Substitutions in a nanobody designed against a Labrys DUF4279 domain-containing protein

Target sequence: MSNVVPFGRKKQDDENSQQDMQRFDVQLFIVHPSIEPDEITAAIGLEPTRQHPAGKPRVTPKGTSLPGVYPDTRWRYSERHHVEEQWFASSVEELVDRLLPHKSFLLGLRESGGETCVIVQFLGDGYFGDEVPLRTLAKLVELGLDFGIEVFDVPQN

Starting nanobody sequence: QVQLQESGGGLVQAGGSLRLSCAASGTTSSIGLMGWYRQAPGKERELVAGIRRNGYTTYADSVKSRFTISRDNAKNTVYLQMNSLKPEDTAVYYCAAMGIGSIDAIYWGQGTQVTVSS

This is the structural model for those sequences.
Amino acid sequence: MSNVVPFGRKKQDDENSQQDMQRFDVQLFIVHPSIEPDEITAAIGLEPTRQHPAGKPRVTPKGTSLPGVYPDTRWRYSERHHVEEQWFASSVEELVDRLLPHKSFLLGLRESGGETCVIVQFLGDGYFGDEVPLRTLAKLVELGLDFGIEVFDVPQN
Amino acid sequence: QVQLQESGGGLVQAGGSLRLSCAASGTTSSIGLMGWYRQAPGKERELVAGIRRNGYTTYADSVKSRFTISRDNAKNTVYLQMNSLKPEDTAVYYCAAMGIGSIDAIYWGQGTQVTVSS
């Protein structure tokens, strides 16, 4: 792998360090005008990394009140991966395959005003090239899932 | 990163109409929801209407059939048409936006006063 210098030498120890810092997150992100977030968790069996229900008063993670209520339900499941273990297209397909049994539920969310998306977040400098094969794209279409990409500067928390 | 500028507030007689505008600037391609909240003195800031990137709209029950939210994507602008205004609609109206990937953060405008006289 590599986008800068050869291995076997620590020159640019930097090069090995840059490769070690390269990570990506594969996420399922759901936004819906009214569904309770726990209904999503119960239906698809993934524990969210973050969520809030529509209509509840807004608070910081530490509990400090913020103005207004959440305008919609937001539900996010996230998995972190390192590029030296596998490239992102394989991780996307693995997540999508876990979602296939839940097709009716996911399509129902979109029919009732929701948005459903698989997002890849790239963290770190360097090359993130990969191919999302037709079979994976077909599954995304079948499940009604948009595909999103986010790229962050290094380092990203 | 997203800045919101409201306009169109003012004083209007009961039964009248106003149209609020909210222009977004900055990283606007990442906005997934825009909408309006309002806050009367001594009250909590409440959601009035929202419009999602996919076109789905929501309204508070108190304003259904009287208010219409709409969007001009070319101008990154959201409008709130307020008809049949009542004194209880008097409030500061805030434009709000949430990013597509945002879970908690709301960007707020500065607010515009709407006063409905009886």
């Amino acid at each position: 792998m590599s986008n800068v210098v050869p291995f076997g030498r620590k020159k640019q120890d930097d090069e090995n360090s840059q490769q070690d810092m390269q990570r990506f997150d594969v996420q399922l992100f759901i936004v819906h005008p009214s569904i309770e977030p726990d209904e999503i968790t119960a239906a698809i069996g993934l524990e969210p990394t973050r969520q809030h229900p529509a209509g509840k008063p807004r608070v910081t993670p530490k509990g400090t009140s913020l103005p207004g209520v959440y305008p919609d339900t937001r539900w996010r499941y996230s998995e972190r991966h390192h590029v030296e273990e596998q490239w992102f297209a394989s991780s996307v397909e693995e997540l999508v395959d876990r979602l296939l049994p839940h097709k009716s539920f996911l399509l129902g969310l979109r029919e009732s005003g929701g948005e459903t998306c698989v997002i890849v977040q790239f963290l770190g400098d360097g090359y993130f090239g990969d191919e999302v094969p037709l079979r994976t794209l077909a599954k995304l279409v079948e499940l009604g899932l948009d595909f999103g990409i986010e790229v962050f500067d290094v380092p990203q928390n | 990163q997203v800045q919101l500028q409201e306009s169109g507030g003012g004083l209007v007689q009961a039964g009248g109409s106003l149209r609020l505008s909210c222009a977004a600037s900055g990283t606007t391609s990442s906005i997934g929801l825009m909408g309006w909240y309002r806050q009367a003195p001594g009250k909590e800031r409440e959601l009035v209407a929202g419009i999602r990137r996919n076109g789905y709209t929501t309204y508070a029950d108190s304003v259904k059939s009287r208010f219409t939210i709409s969007r001009d994507n070319a101008k990154n602008t959201v409008y709130l048409q307020m008809n049949s205004l009542k004194p209880e609609d008097t409030a500061v109206y805030y434009c709000a936006a949430m990013g597509i990937g945002s879970i908690d953060a709301i960007y707020w405008g500065q607010g515009t006063q709407v006063t409905v006289s009886s």

Residues are numbered sequentially along each chain, without an antibody numbering scheme. All structures and effects described here were predicted by a model, and none was tested experimentally.

The site spanned several strands of the target and their adjoining loops. In the starting design, the nanobody's CDR3 made backbone hydrogen bonds to target H52, R58, R74 and R76, and its D104 formed a salt bridge with target R50. Nanobody framework residues, together with L33 of CDR1, covered the target loop from P67 to P71, while CDR2 lay near target P33, D72 and S112 to E115. Each mutant was made from the current lead, initially the starting design, and compared with it.

Mutant 1. G32Y replaced a CDR1 glycine that only grazed target E115. The substitution was predicted to strengthen the interaction with the target. Y32 lay against target V31 and E115. Nanobody R52 gained a hydrogen bond to the backbone of target P71, nanobody N54 gained one to target E115, and nanobody I100 reached target V31, although some contacts of nanobody Y37, S102 and I103 were lost. The tyrosine probably filled vacant space in a way that also settled the neighbouring loops. This mutant became the current lead.

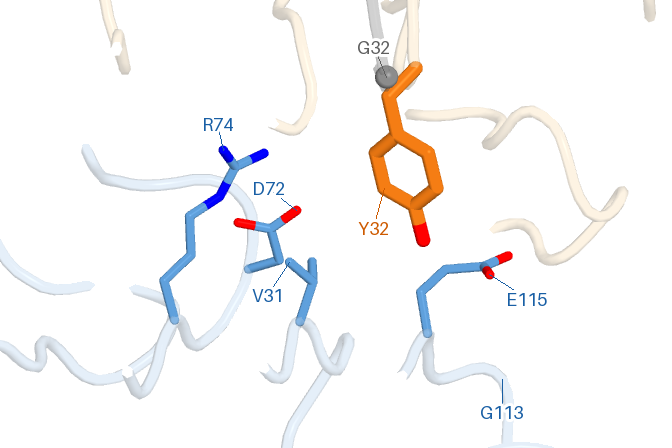
G32Y with target V31, D72, R74, G113 and E115; in all close-ups the old side chain is gray, the new one orange and target residues blue. Here and below, any dashes link polar atoms that lie close in one sampled model; only those that persist from model to model count as bonds in the text.

Mutant 2. Y56R changed a CDR2 tyrosine that rested on target P33, S112 and G113. With Y56R, the modelled complex seemed far more loosely bound. The mutant could not be placed on the target with confidence, so no new contacts could be assigned. A flexible, charged arginine may have been a poor replacement for a flat ring on this small, uncharged patch. The lead was retained.

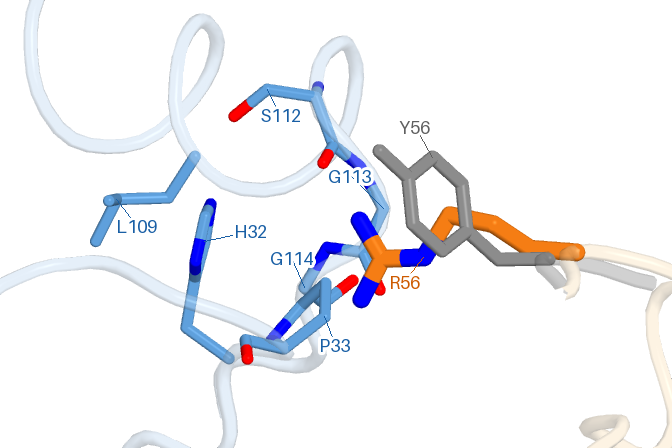
Y56R, overlaid on the pose of the earlier design, with target H32, P33, L109, S112, G113 and G114.

Mutant 3. Y32S shortened the CDR1 side chain that contacted target V31 and E115. Given Y32S, the model expected diminished binding. Serine made only glancing contact with target R74 and E115. The hydrogen bonds from nanobody R52 to target P71 and from nanobody N54 to target E115 disappeared, and R52 now sat against target D72, close to the like charge of target R74. Serine was presumably too short to occupy the space that tyrosine had filled, and Y32 was kept.

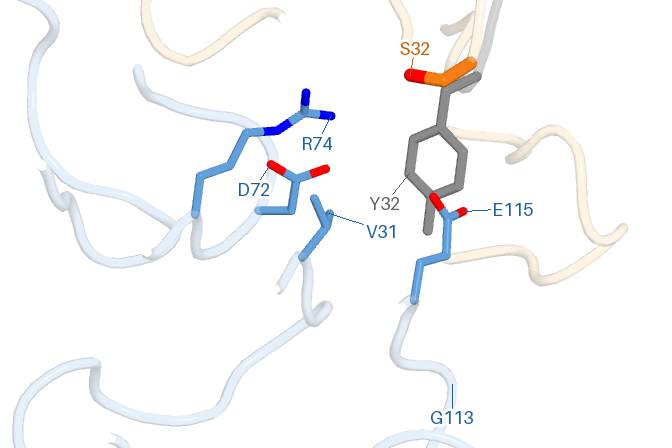
Y32S with target V31, D72, R74, G113 and E115.

Mutant 4. Y32E put an acidic residue in place of the same tyrosine, next to target V31 and E115. The prediction for Y32E was a greatly weakened interaction. E32 formed a salt bridge with target R74 but also lay near the negative charge of target E115. Nanobody R52 again lost its bond to target P71 and approached target R74, and nanobody I100 lost contact with target V31 and E115. Repulsion and lost packing probably outweighed the salt bridge, a risk wherever a surface carries both charges close together. The mutant was discarded.

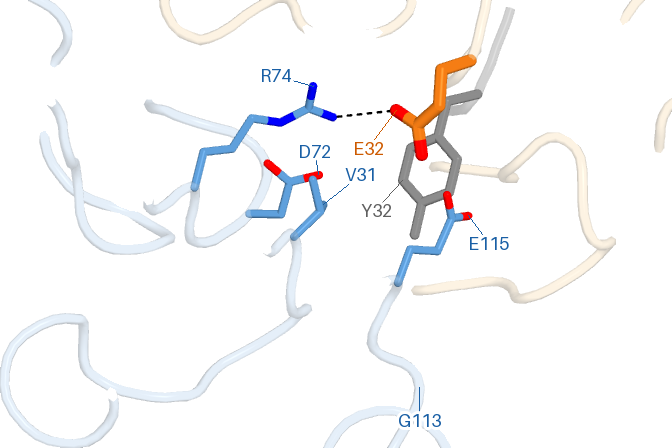
Y32E with target V31, D72, R74, G113 and E115.

Mutant 5. G101F replaced a CDR3 glycine that lay loosely beside target F29, R74, R76 and E150. With G101F, the predicted complex seemed more tightly bound. F101 settled against target C117, I119 and E150, and its backbone hydrogen-bonded to target R76. Nanobody S102 exchanged hydrogen bonds to target R76 and Q121 for a backbone bond to target R74. Nanobody I103 gained contact with target F29 and R50, while I100 drew away from target V31. The likely benefit was burial of a partly hydrophobic strand surface that glycine could not cover. The design carrying G32Y and G101F became the current lead.

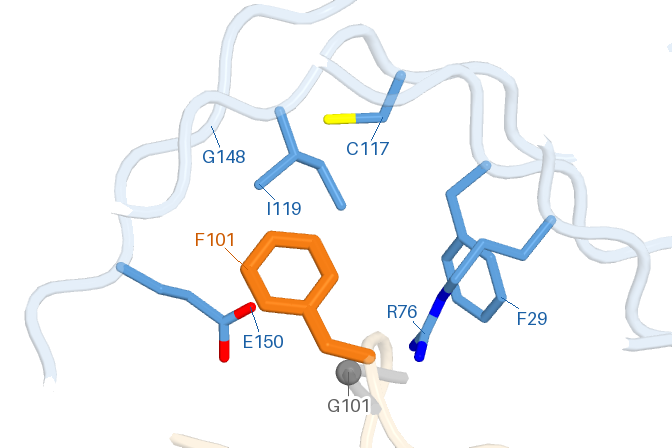
G101F with target F29, R76, C117, I119, G148 and E150.

Mutant 6. Y56R was introduced into the new lead, where the CDR2 tyrosine contacted target P33 and G113. The model expected sharply diminished binding and again found no reliable arrangement for the complex. The added CDR3 packing evidently did not compensate, which suggested that the poor fit of arginine was not peculiar to the earlier design. Y56 was kept.

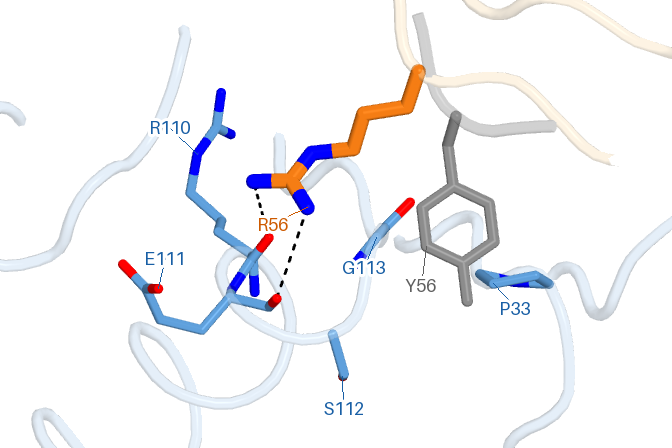
Y56R with target P33, R110, E111, S112 and G113.

Mutant 7. G99Y added a large side chain to a CDR3 residue whose backbone hydrogen-bonded to target R74. The substitution left the predicted interaction essentially alone. Y99 kept the backbone bond, but its ring found no partner on the target. Nanobody F101 gained contact with target G148, while nanobody I100 and I103 lost contact with target E115 and F29, respectively. The position appeared to act through its main chain, and the lead stood.

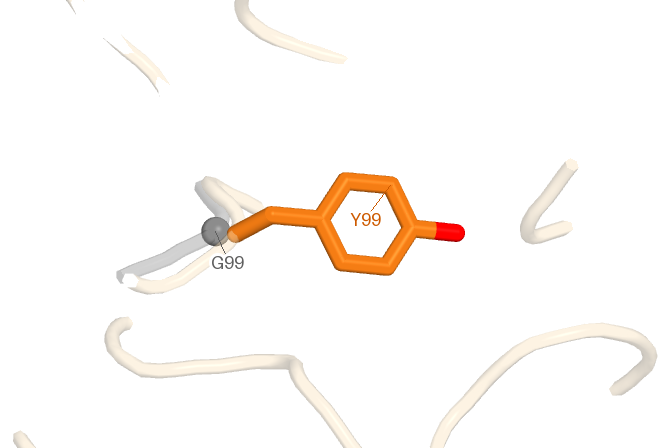
G99Y, with no target residue near enough to be drawn.

Mutant 8. A105N changed a CDR3 alanine that just brushed target R58. With A105N, the modelled complex seemed about as tightly bound. N105 made no persistent contact with the target, so the position was probably too peripheral for the added amide to matter. The substitution was not carried forward.

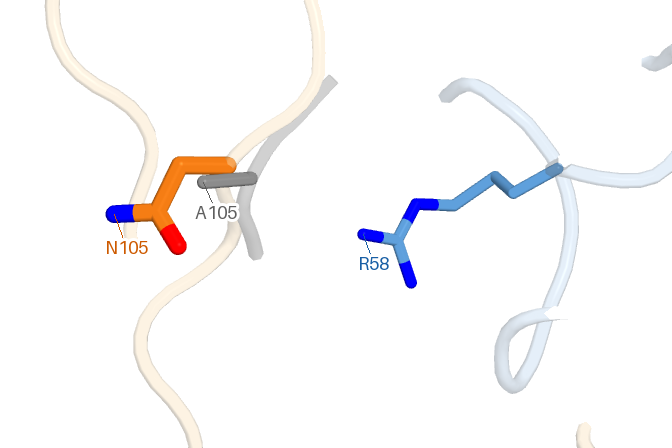
A105N with target R58.

Mutant 9. I103L altered the branching of a CDR3 side chain nestled among target F29, R50, H52 and R74. Given I103L, the model expected largely unaltered binding. Leucine kept contact with target F29 and R50, touched R76 in place of R74, and made a backbone hydrogen bond to H52. This site, probably lined by rings and the aliphatic stems of arginines, seemed to accept either hydrophobic shape. I103 was retained.

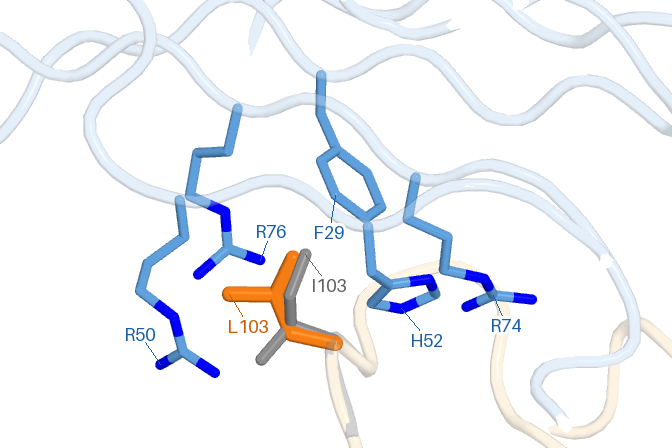
I103L with target F29, R50, H52, R74 and R76.

Mutant 10. I106M replaced a CDR3 isoleucine that leaned on target R58. The substitution was predicted to have little effect on the interaction. Methionine kept that contact and also reached target P71. Nanobody L33, L47 and M98 already covered this proline, which may explain why the longer reach added little. The lead was unchanged.

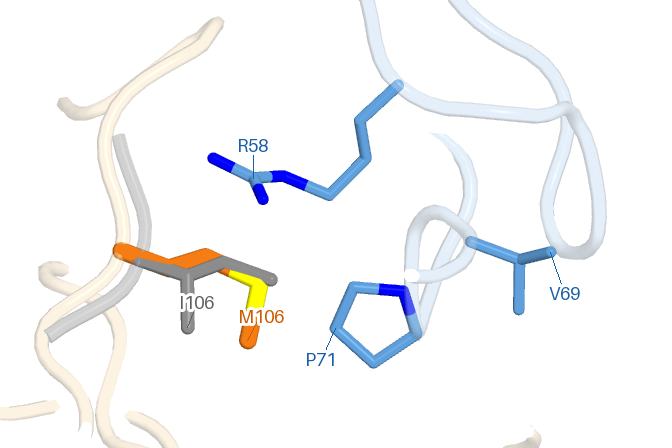
I106M with target R58, V69 and P71.

Mutant 11. I103F placed an aromatic ring at the CDR3 position that touched target F29, R50, H52 and R74. With I103F, the computed complex seemed just about as tightly bound. F103 kept those contacts, extended to target Q51 and R76, and made a backbone hydrogen bond to H52. As with leucine, the site appeared tolerant of a different hydrophobic residue, and the broader contact brought no clear gain. Isoleucine stayed in the lead.

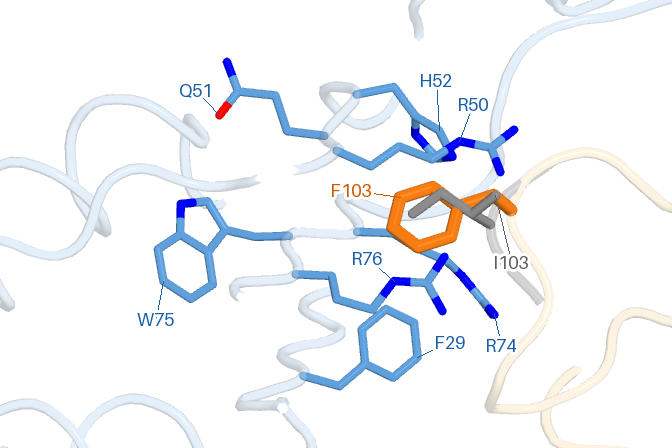
I103F with target F29, R50, Q51, H52, R74, W75 and R76.

Mutant 12. S102A removed the hydroxyl from a CDR3 residue that hydrogen-bonded to target R74 through its backbone. The model expected binding to remain about the same. A102 preserved the bond, suggesting that the serine hydroxyl contributed little in this design. The mutant was not adopted.

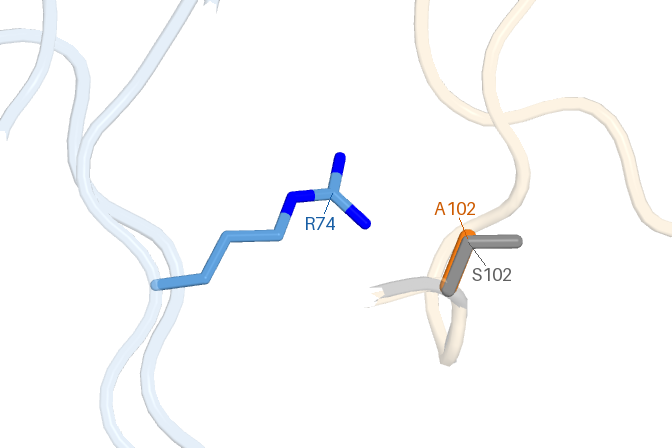
S102A with target R74.

Mutant 13. Y56F removed the hydroxyl from the CDR2 ring lying on target P33 and G113. The predicted interaction was left much as it had been. F56 covered the same target residues. Together with the arginine mutants, this suggested that the patch favored a ring and did not need the hydroxyl. The lead kept Y56.

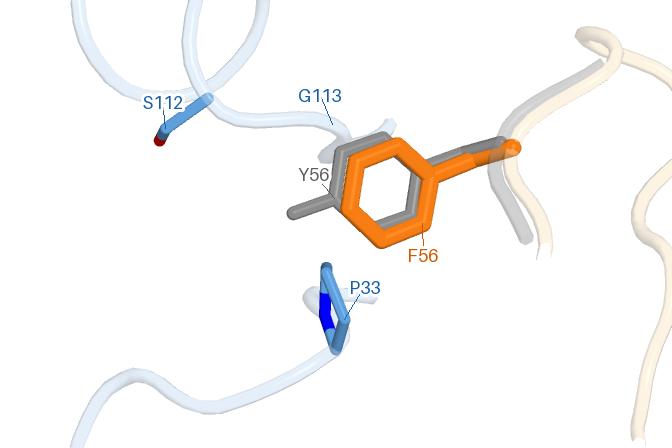
Y56F with target P33, S112 and G113.

Mutant 14. G99L put an aliphatic side chain on the CDR3 glycine that bonded to target R74 through its backbone. With G99L, the modelled complex seemed about as tightly bound as the lead. The backbone bond persisted, nanobody F101 gained contact with target G148, and nanobody I100 lost contact with target E115. Like tyrosine, leucine probably pointed away from the target, and G99 was retained.

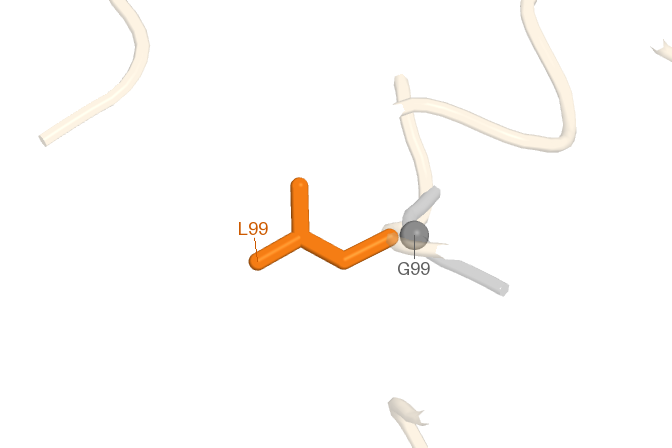
G99L, with no target residue within drawing range.

Mutant 15. Y32F removed the hydroxyl from the CDR1 ring that contacted target V31 and E115. Given Y32F, the model expected greatly diminished binding. F32 still touched both target residues. However, nanobody R52 lost its hydrogen bond to the backbone of target P71, as it had with serine and glutamate, and nanobody I100 lost its backbone bond to target R74 and its contact with target E115. The hydroxyl may have helped organize this region, but no hydrogen bond was identified for it, and the contacts did not fully explain so large a loss. The mutant was discarded.

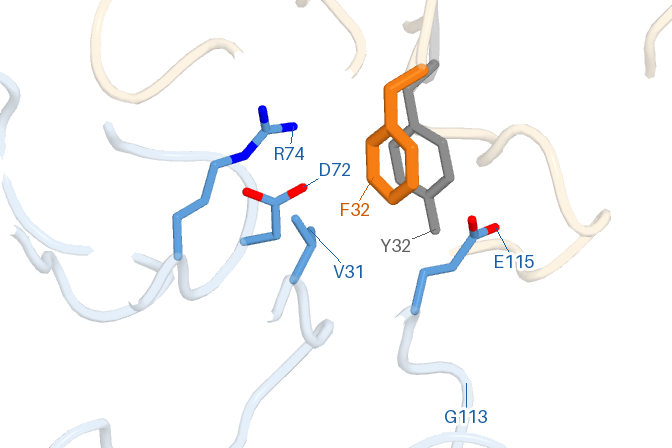
Y32F with target V31, D72, R74, G113 and E115.

The best design overall was mutant 5, carrying G32Y and G101F. Its interface was modelled with confidence, and it was predicted to bind far better than the starting design.

Final nanobody sequence: QVQLQESGGGLVQAGGSLRLSCAASGTTSSIYLMGWYRQAPGKERELVAGIRRNGYTTYADSVKSRFTISRDNAKNTVYLQMNSLKPEDTAVYYCAAMGIFSIDAIYWGQGTQVTVSS

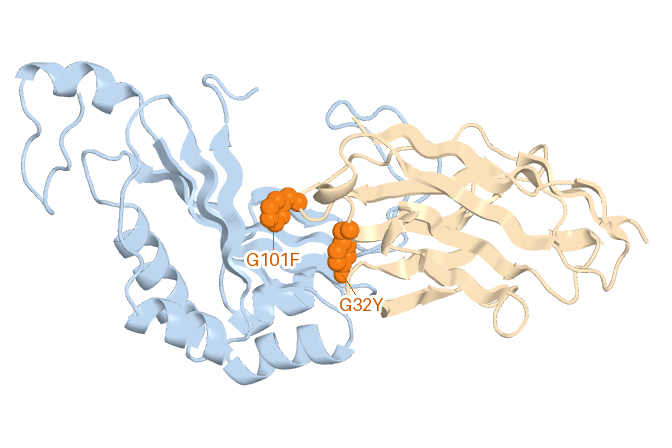
The whole final complex, with the target in pale blue, the nanobody in pale orange and the side chains that differ from the start as orange spheres.

For this target, the predictions favored side chains that filled the space beside its strands. Nanobody position 32 needed tyrosine against target V31 and E115, with glycine, serine, glutamate and even phenylalanine all predicted to bind less well. Position 101 favored phenylalanine over glycine on target C117, I119 and E150. Position 56 accepted tyrosine or phenylalanine over target P33 and G113, and position 103 accepted isoleucine, leucine or phenylalanine beside target F29 and R50. The final model also retained CDR3 backbone bonds to target R74 and R76, the salt bridge from nanobody D104 to target R50, and framework packing along the target's P67 to P71 loop, although their importance was not tested directly. The substitutions tried at nanobody positions 99, 102, 105 and 106 offered no predicted gain. The changes to avoid were arginine at position 56, an acidic residue at position 32 near target E115, and loss of either the ring or the hydroxyl of nanobody Y32.